User: The target is a helix-turn-helix domain protein from Turneriella parva.

Target sequence: MFSLQYGVDLICTVSRNSPINQKVRARIKALRGTHGLTQAELAERSGVDYKHIQLLEGKTAPSVRLDTLEKICLGFALKLHEFFDDPVFTHADRIAISGKTKTARK

Starting binder: SNEEQYKIFSERAEKRLEELIKKVEDQDKALELILAFSRILIAVKNGKIDAEEGLKIFEEKIKEILS

In silico complex, binder last:
């Protein structure tokens, strides 16, 4: 199941030392894999240009713009906060909530 | 209810976030703001904090990220 390996190793590696933009791109690629979509199908669903989807998943990509991310989330039928509800963003790095300490999730 | 607090926080924080995103040129900082919003929203949804506390924390994170 090569498609099922789409995000697990990448997410773990990316989430440790990566800038936020790399984590966002990894999440997009993982979601596309989980949904079984080609880049072209994601472009069609999201209304994002096909070349732009290719660039986002390529070797050298600019920071993902918010308007592009919102369209991509719509293409996955996700709200923006649901997109970020993933171990790649919250693995061992939780934003501190006042009066609470949250360790890494198991 | 947690659902009421979630909606209150979501509506107010989304409006605040949209206003900030229009001003922020650094896309990585914009993504950090959205991540902060999302984590606080989850905490409110789970009953860890109410919407008022969530909004206070969000403003603190905004200043930290944009400083």
């Amino acid at each position: 199941m090569f498609s099922l390996q789409y995000g697990v190793d990448l997410i773990c590696t990316v989430s440790r030392n990566s800038p936020i933009n790399q984590k966002v791109r990894a999440r997009i690629k993982a979601l596309r894999g989980t949904h079984g979509l080609t880049q072209a199908e994601l472009a069609e669903r999201s209304g994002v240009d096909y070349k732009h989807i290719q660039l986002l998943e390529g070797k050298t990509a600019p920071s993902v713009r918010l308007d592009t991310l919102e369209k991509i989330c719509l293409g996955f039928a996700l709200k923006l906060h649901e997109f970020f509800d993933d171990p790649v963003f919250t693995h061992a790095d939780r934003i501190a909530i006042s009066g609470k300490t949250k360790t890494a999730r198991k | 209810s947690n659902e009421e607090q979630y909606k209150i926080f979501s509506e107010r924080a989304e409006k605040r976030l949209e206003e900030l995103i229009k001003k922020v040129e650094d896309q990585d900082k914009a993504l950090e703001l959205i991540l902060a919003f999302s984590r606080i929203l989850i905490a409110v949804k789970n009953g860890k904090i109410d919407a008022e506390e969530g909004l206070k924390i969000f403003e603190e994170k905004i200043k930290e990220i944009l400083s």

Advisor: All structures and outcomes here come from computed predictions of the interface, with nothing measured in a lab.

User: In the first round, what happens when the binder's Tyr6 goes to Phe?

Advisor: Predicted affinity holds about level. Tyr6, on the first helix, rests against the target's His81 and hydrogen bonds to it. Phe lacks the hydroxyl and keeps no steady contact, while the binder's Arg39 gains a hydrogen bond to the backbone of target Phe89. The bond to His81 seems dispensable or compensated. The starting design remains the current lead.

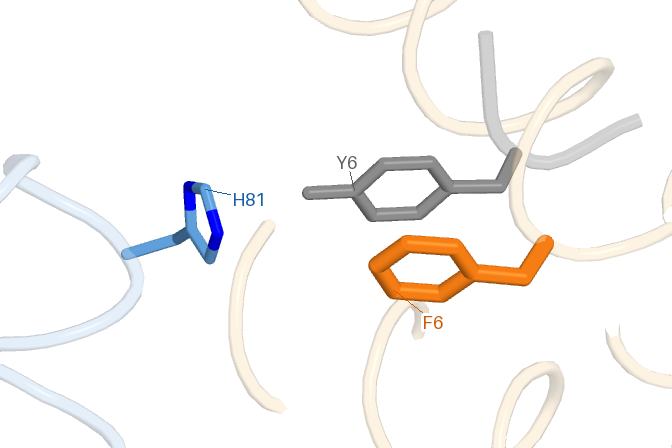
Tyr6 to Phe beside target His81, with the old side chain gray, the new one orange and target residues blue. In every panel, a dashed line is a polar contact in that particular model; the text goes by what most predictions agree on, which may be fewer bonds.

User: What about Gln27 to Phe together with Arg39 to Ala?

Advisor: Predicted affinity falls sharply, and both swaps are dropped. On the binder's second helix, Gln27 lies against the target's Ser63 and Arg65, while Arg39 grazes its Phe89, Thr90 and Asp93. The variant has no reliable placement, so its contacts are unknown. A ring may suit that polar loop poorly, but either swap could be responsible.

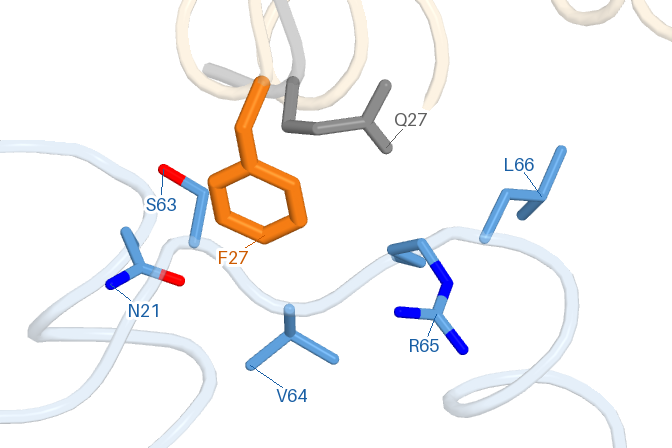
Gln27 to Phe near target Ser63, Arg65 and Leu66, with the variant laid onto the earlier pose.

User: And Glu32 to Ile?

Advisor: This lowers predicted affinity, so Glu stays. Glu32, on the second helix, touches the target's Ile20. Another hydrophobic side chain might seem a natural partner, but the predicted binding position becomes uncertain, and the contacts do not say why.

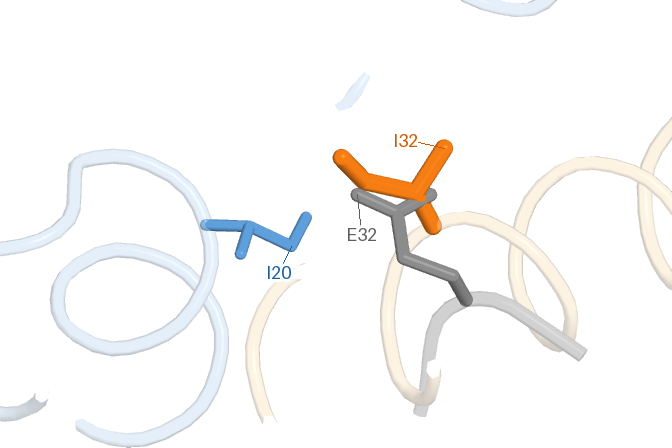
Glu32 to Ile beside target Ile20.

User: How does Gln27 to Leu with Ala43 to Pro fare?

Advisor: Predicted affinity drops steeply, and neither is kept. Leu removes the polar amide beside the target's Ser63 and Arg65. Ala43 only brushes target Ile97, but it sits within the second helix, where proline would break a backbone hydrogen bond. A distorted helix is plausible, though no dependable complex emerges and the two effects cannot be separated.

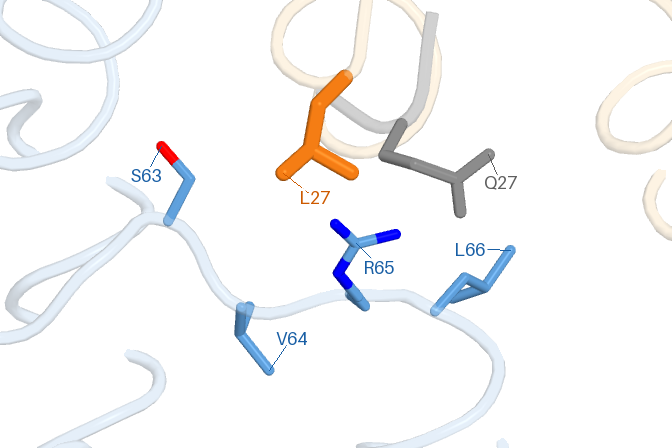
Gln27 to Leu near target Ser63, Val64, Arg65 and Leu66.

User: Next is Ala36 to Val with Ser38 to Asp.

Advisor: The pair brings a large fall in predicted affinity and is discarded. Both sit on the second helix, where Ala36 has no steady target contact and Ser38 nestles against the target's His81 and Phe84. The variant cannot be placed with confidence. Burying a charge beside Phe84 could be costly, though Val also favors helices less than Ala does.

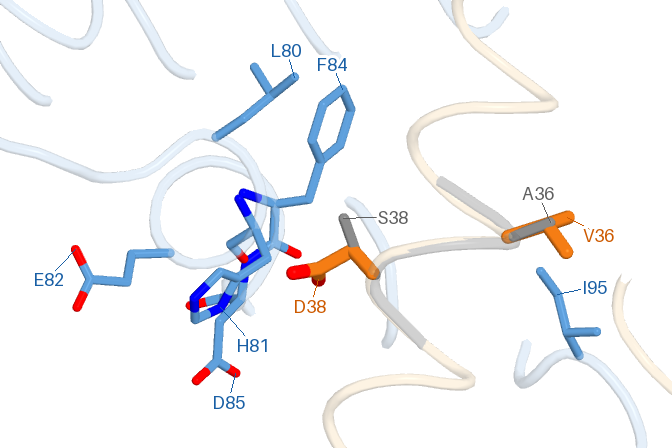
Ser38 to Asp and Ala36 to Val, laid onto the earlier pose, with target His81, Phe84 and Asp85.

User: What do Arg39 to Tyr and Lys48 to Glu do?

Advisor: Predicted affinity falls a long way, leaving the current lead unchanged. Lys48 is in a binder loop with no steady target contact, while Arg39 skims the target's Phe89, Thr90 and Asp93. A rigid ring might fit there less easily than flexible Arg. With no trustworthy structure and a charge reversal alongside, that is only a guess.

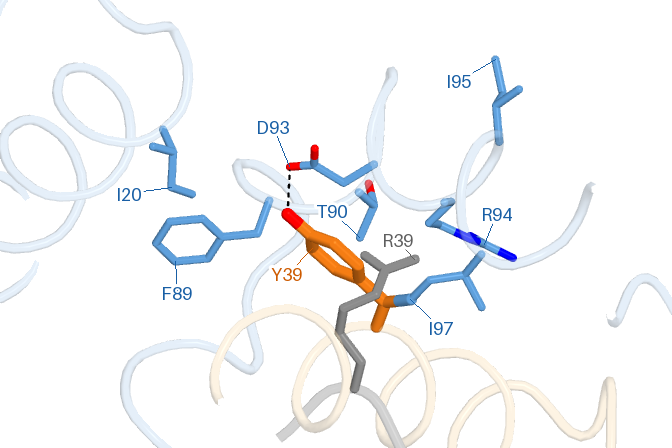
Arg39 to Tyr near target Phe89, Thr90 and Asp93.

User: What about Leu35 to Arg alone?

Advisor: There is a steep fall in predicted affinity, so Leu stays. From the middle of the second helix, Leu35 contacts the target's Ile20, Phe84 and Phe89. Arg yields no convincing complex, probably because this hydrophobic patch offers its charge no partner.

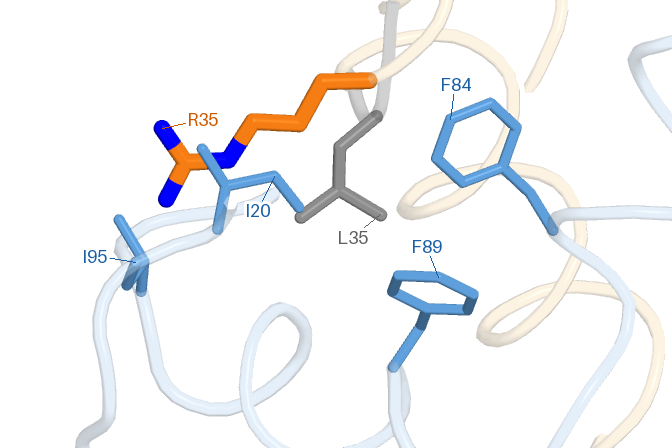
Leu35 to Arg among target Ile20, Phe84 and Phe89.

User: And Arg39 to Phe alone?

Advisor: Predicted affinity falls heavily, and the swap is rejected. Arg's light contacts with the target's Phe89, Thr90 and Asp93 give way to an uncertain binding position. This time position 39 alone accounts for the loss, which supports the idea that an aromatic ring fits badly here.

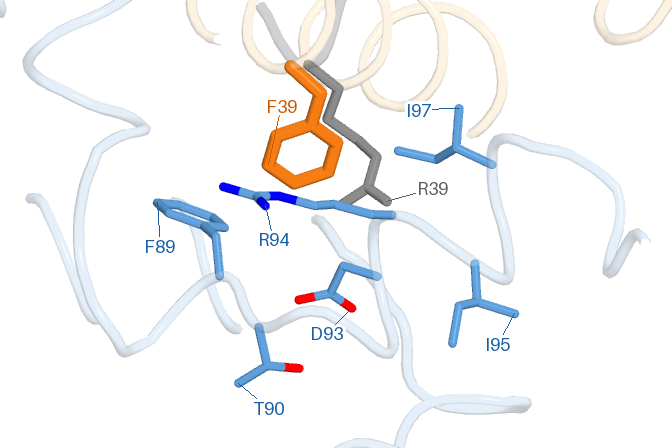
Arg39 to Phe near target Phe89, Thr90 and Asp93.

User: The next round pairs Ala30 to Leu with Arg39 to Leu.

Advisor: Predicted affinity rises, and this becomes the current lead. Position 30, on the second helix, has no steady target contact as either residue. Leu39 lightly touches the target's Phe84 and Thr90, where Arg grazed Phe89, Thr90 and Asp93. The binder's Gln27 also leaves target Ser63 and gains a hydrogen bond to the backbone of Leu66. Leu39 may suit the edge of the hydrophobic patch better than a ring, and Leu30 may steady the binder, but neither can take sole credit.

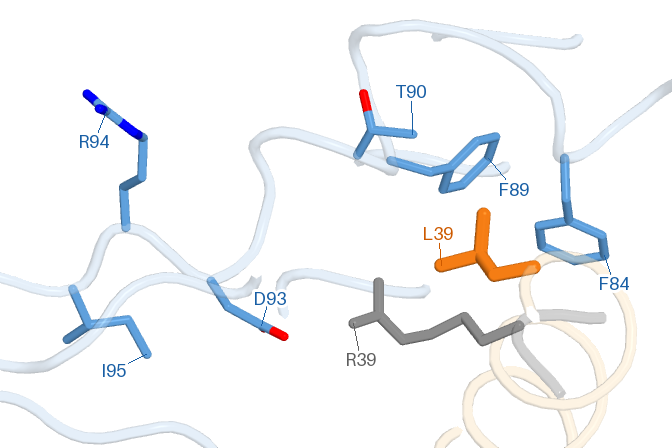
Arg39 to Leu near target Phe84, Phe89 and Thr90.

User: What if Leu17 goes to Met while Leu30 goes back to Ala?

Advisor: Predicted affinity falls, so both leucines stay. Neither position, on the first and second helix respectively, holds a steady target contact before or after. The binder's Leu39 gains contact with target Asp93, which hardly explains the loss. Packing within the binder may matter, but the Met swap prevents pinning this on position 30.

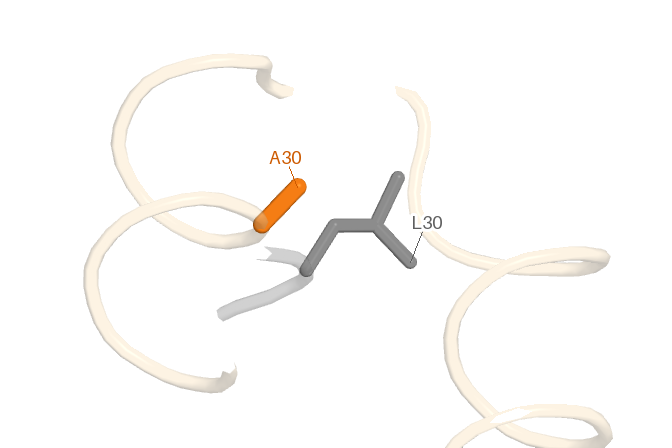
Leu30 to Ala, with no target residue close enough to draw.

User: How about Ile21 to Arg?

Advisor: Predicted affinity goes up, and Arg21 joins the current lead. Ile21, on the binder's first helix, leans on the target's Leu66. Arg keeps that contact and adds a salt bridge to target Glu70. Its long aliphatic stem can stand in for Ile while its charged tip reaches the acid, which likely explains the gain.

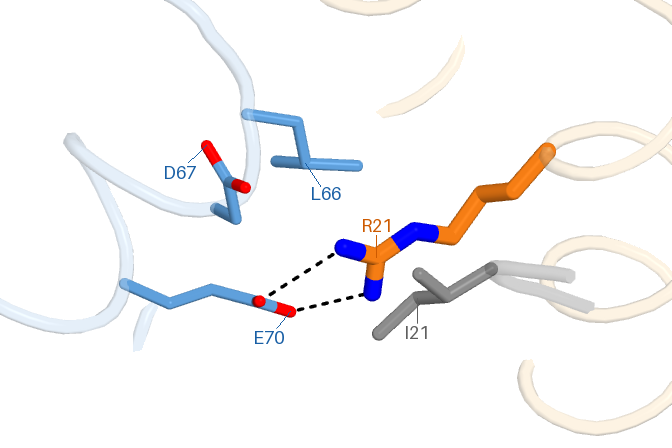
Ile21 to Arg beside target Leu66, Asp67 and Glu70.

User: And Ala43 to Asp?

Advisor: Predicted affinity is essentially unchanged, and Ala is retained. In the current lead, neither residue makes steady contact with the target, so this spot on the second helix probably has room for a charge.

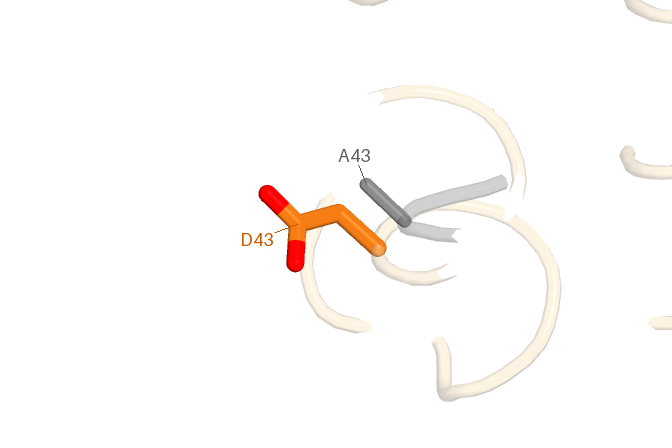
Ala43 to Asp, with no target residue near enough to show.

User: What does Glu32 to Ile do in the current lead?

Advisor: This time predicted affinity stays about the same. Glu touches the target's Ile20, while Ile also reaches Arg16 and Ser18. The binder shifts: its Phe37 meets target His81, its Ser38 hydrogen bonds to the His81 backbone, and its Ile40 meets target Ile11. These extra contacts bring no net gain, so Glu stays. Given the earlier fall, the swap's effect seems to depend on the surrounding design.

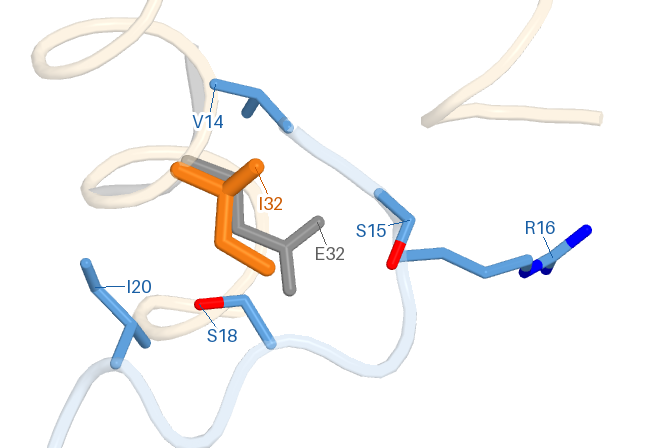
Glu32 to Ile near target Arg16, Ser18 and Ile20, with the old binder laid onto the new pose.

User: What about Ser38 to Tyr?

Advisor: Predicted affinity falls sharply, and Ser is kept. In the current lead, Ser38 touches the target's His81, and Tyr touches both His81 and Phe84. The binder's Leu31 picks up target Val24, but its Ile42 loses target Asp85. The ring may be too bulky to let the helix seat well. Together with the Asp variant, this suggests a site for something small and neutral.

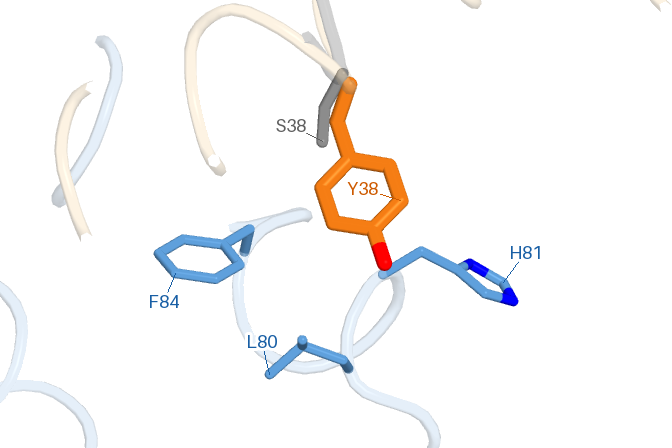
Ser38 to Tyr near target Leu80, His81 and Phe84, with the old binder laid onto the new pose.

User: And Ile34 to Ala?

Advisor: Predicted affinity rises, making this the current lead. Ile34, on the second helix, contacts the target's Leu66, Leu80 and Phe84, and Ala keeps Leu66 and Phe84. The binder's Leu31 gains target Val24 and its Ile42 gains target His81, although Gln27 loses its hydrogen bond to the Leu66 backbone. A smaller nonpolar side chain may let the helix settle more snugly.

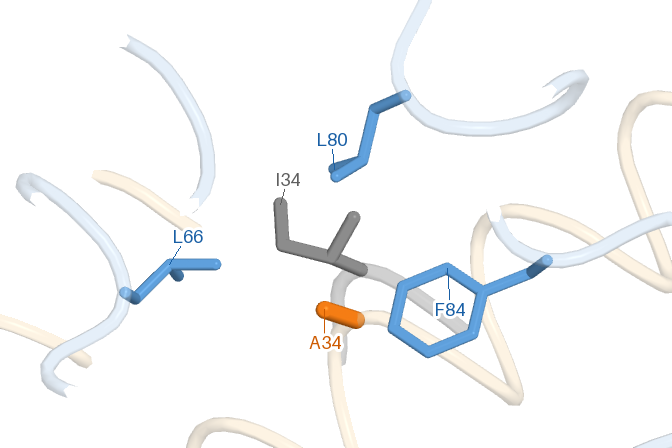
Ile34 to Ala among target Leu66, Leu80 and Phe84.

User: How does Tyr6 to Phe fare in this design?

Advisor: Again, predicted affinity scarcely moves, and Tyr stays. Here Tyr6 rests on the target's His81 without a hydrogen bond, and Phe loses that contact. It appears to contribute little.

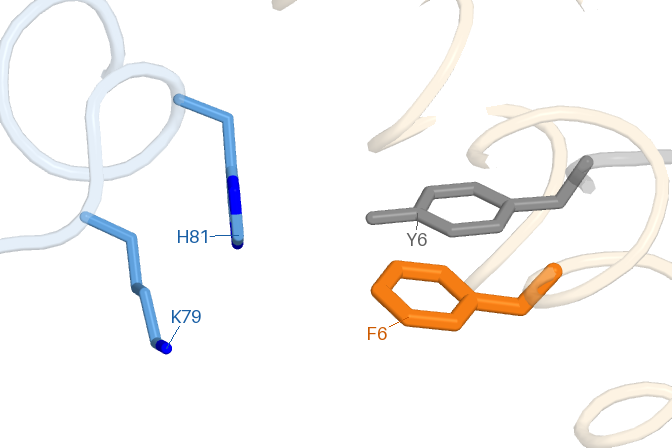
Tyr6 to Phe near target Lys79 and His81.

User: What about Ala34 to Asp?

Advisor: The result is a large fall in predicted affinity, so Ala remains. Ala34 sits against the target's Leu66 and Phe84, whereas the Asp variant finds no reliable placement. A carboxylate would probably shed water there without gaining a partner, so the site seems to need nonpolar character as well as small size.

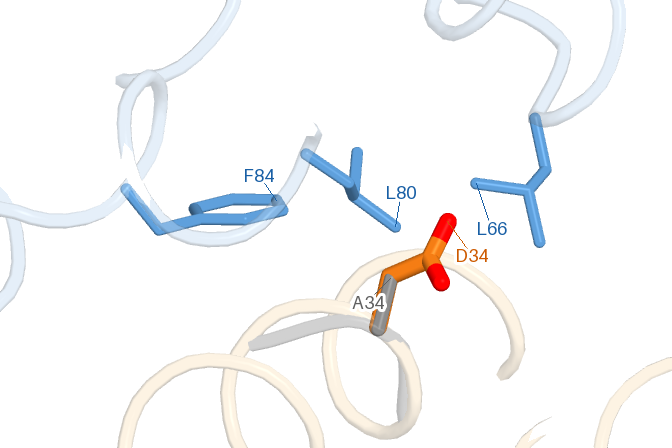
Ala34 to Asp near target Leu66, Leu80 and Phe84, with the variant laid onto the earlier pose.

User: Which design is best overall?

Advisor: It is the one carrying Ile21 to Arg, Ala30 to Leu, Ile34 to Ala and Arg39 to Leu. Its predicted affinity is far above the starting design's, and its interface is modelled with confidence.

Final binder: SNEEQYKIFSERAEKRLEELRKKVEDQDKLLELALAFSLILIAVKNGKIDAEEGLKIFEEKIKEILS

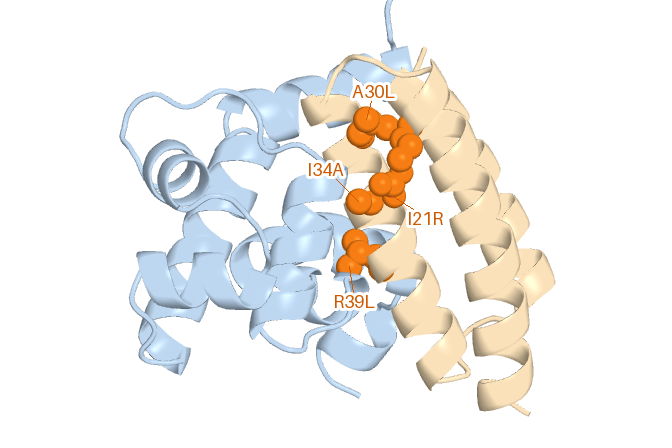
The final complex, with the target pale blue, the binder pale orange and the changed side chains as orange spheres.

User: What does this target want from a binder?

Advisor: The predictions favor a helix with a nonpolar face against the target's hydrophobic patch. Binder Leu31 covers target Ile20, Val24 and Val64, Leu35 covers Ile20, Phe84 and Phe89, and a small Ala34 fits against Leu66 and Phe84. Binder Ser38 appears best kept small and neutral beside target His81 and Phe84. Binder Leu41 and Ile42 also rest on His81, though neither was varied.

Around the edge, they favor binder Arg21, which touches target Leu66 and pairs with Glu70. Binder Gln27 meets target Arg65, and Asp28 hydrogen bonds to target Ser63. Leu39, beside target Thr90, is favored in combination with Leu30, while Phe at 6 and Asp at 43 make little difference.

The predictions argue against Asp at binder position 34, Arg at 35, and aromatic rings at 38 or 39. Hydrophobic residues at 27, Asp at 38 and Pro at 43 are also suspect, though each was tried only in a pair. Fit and matching chemistry appear to count for more than added contacts.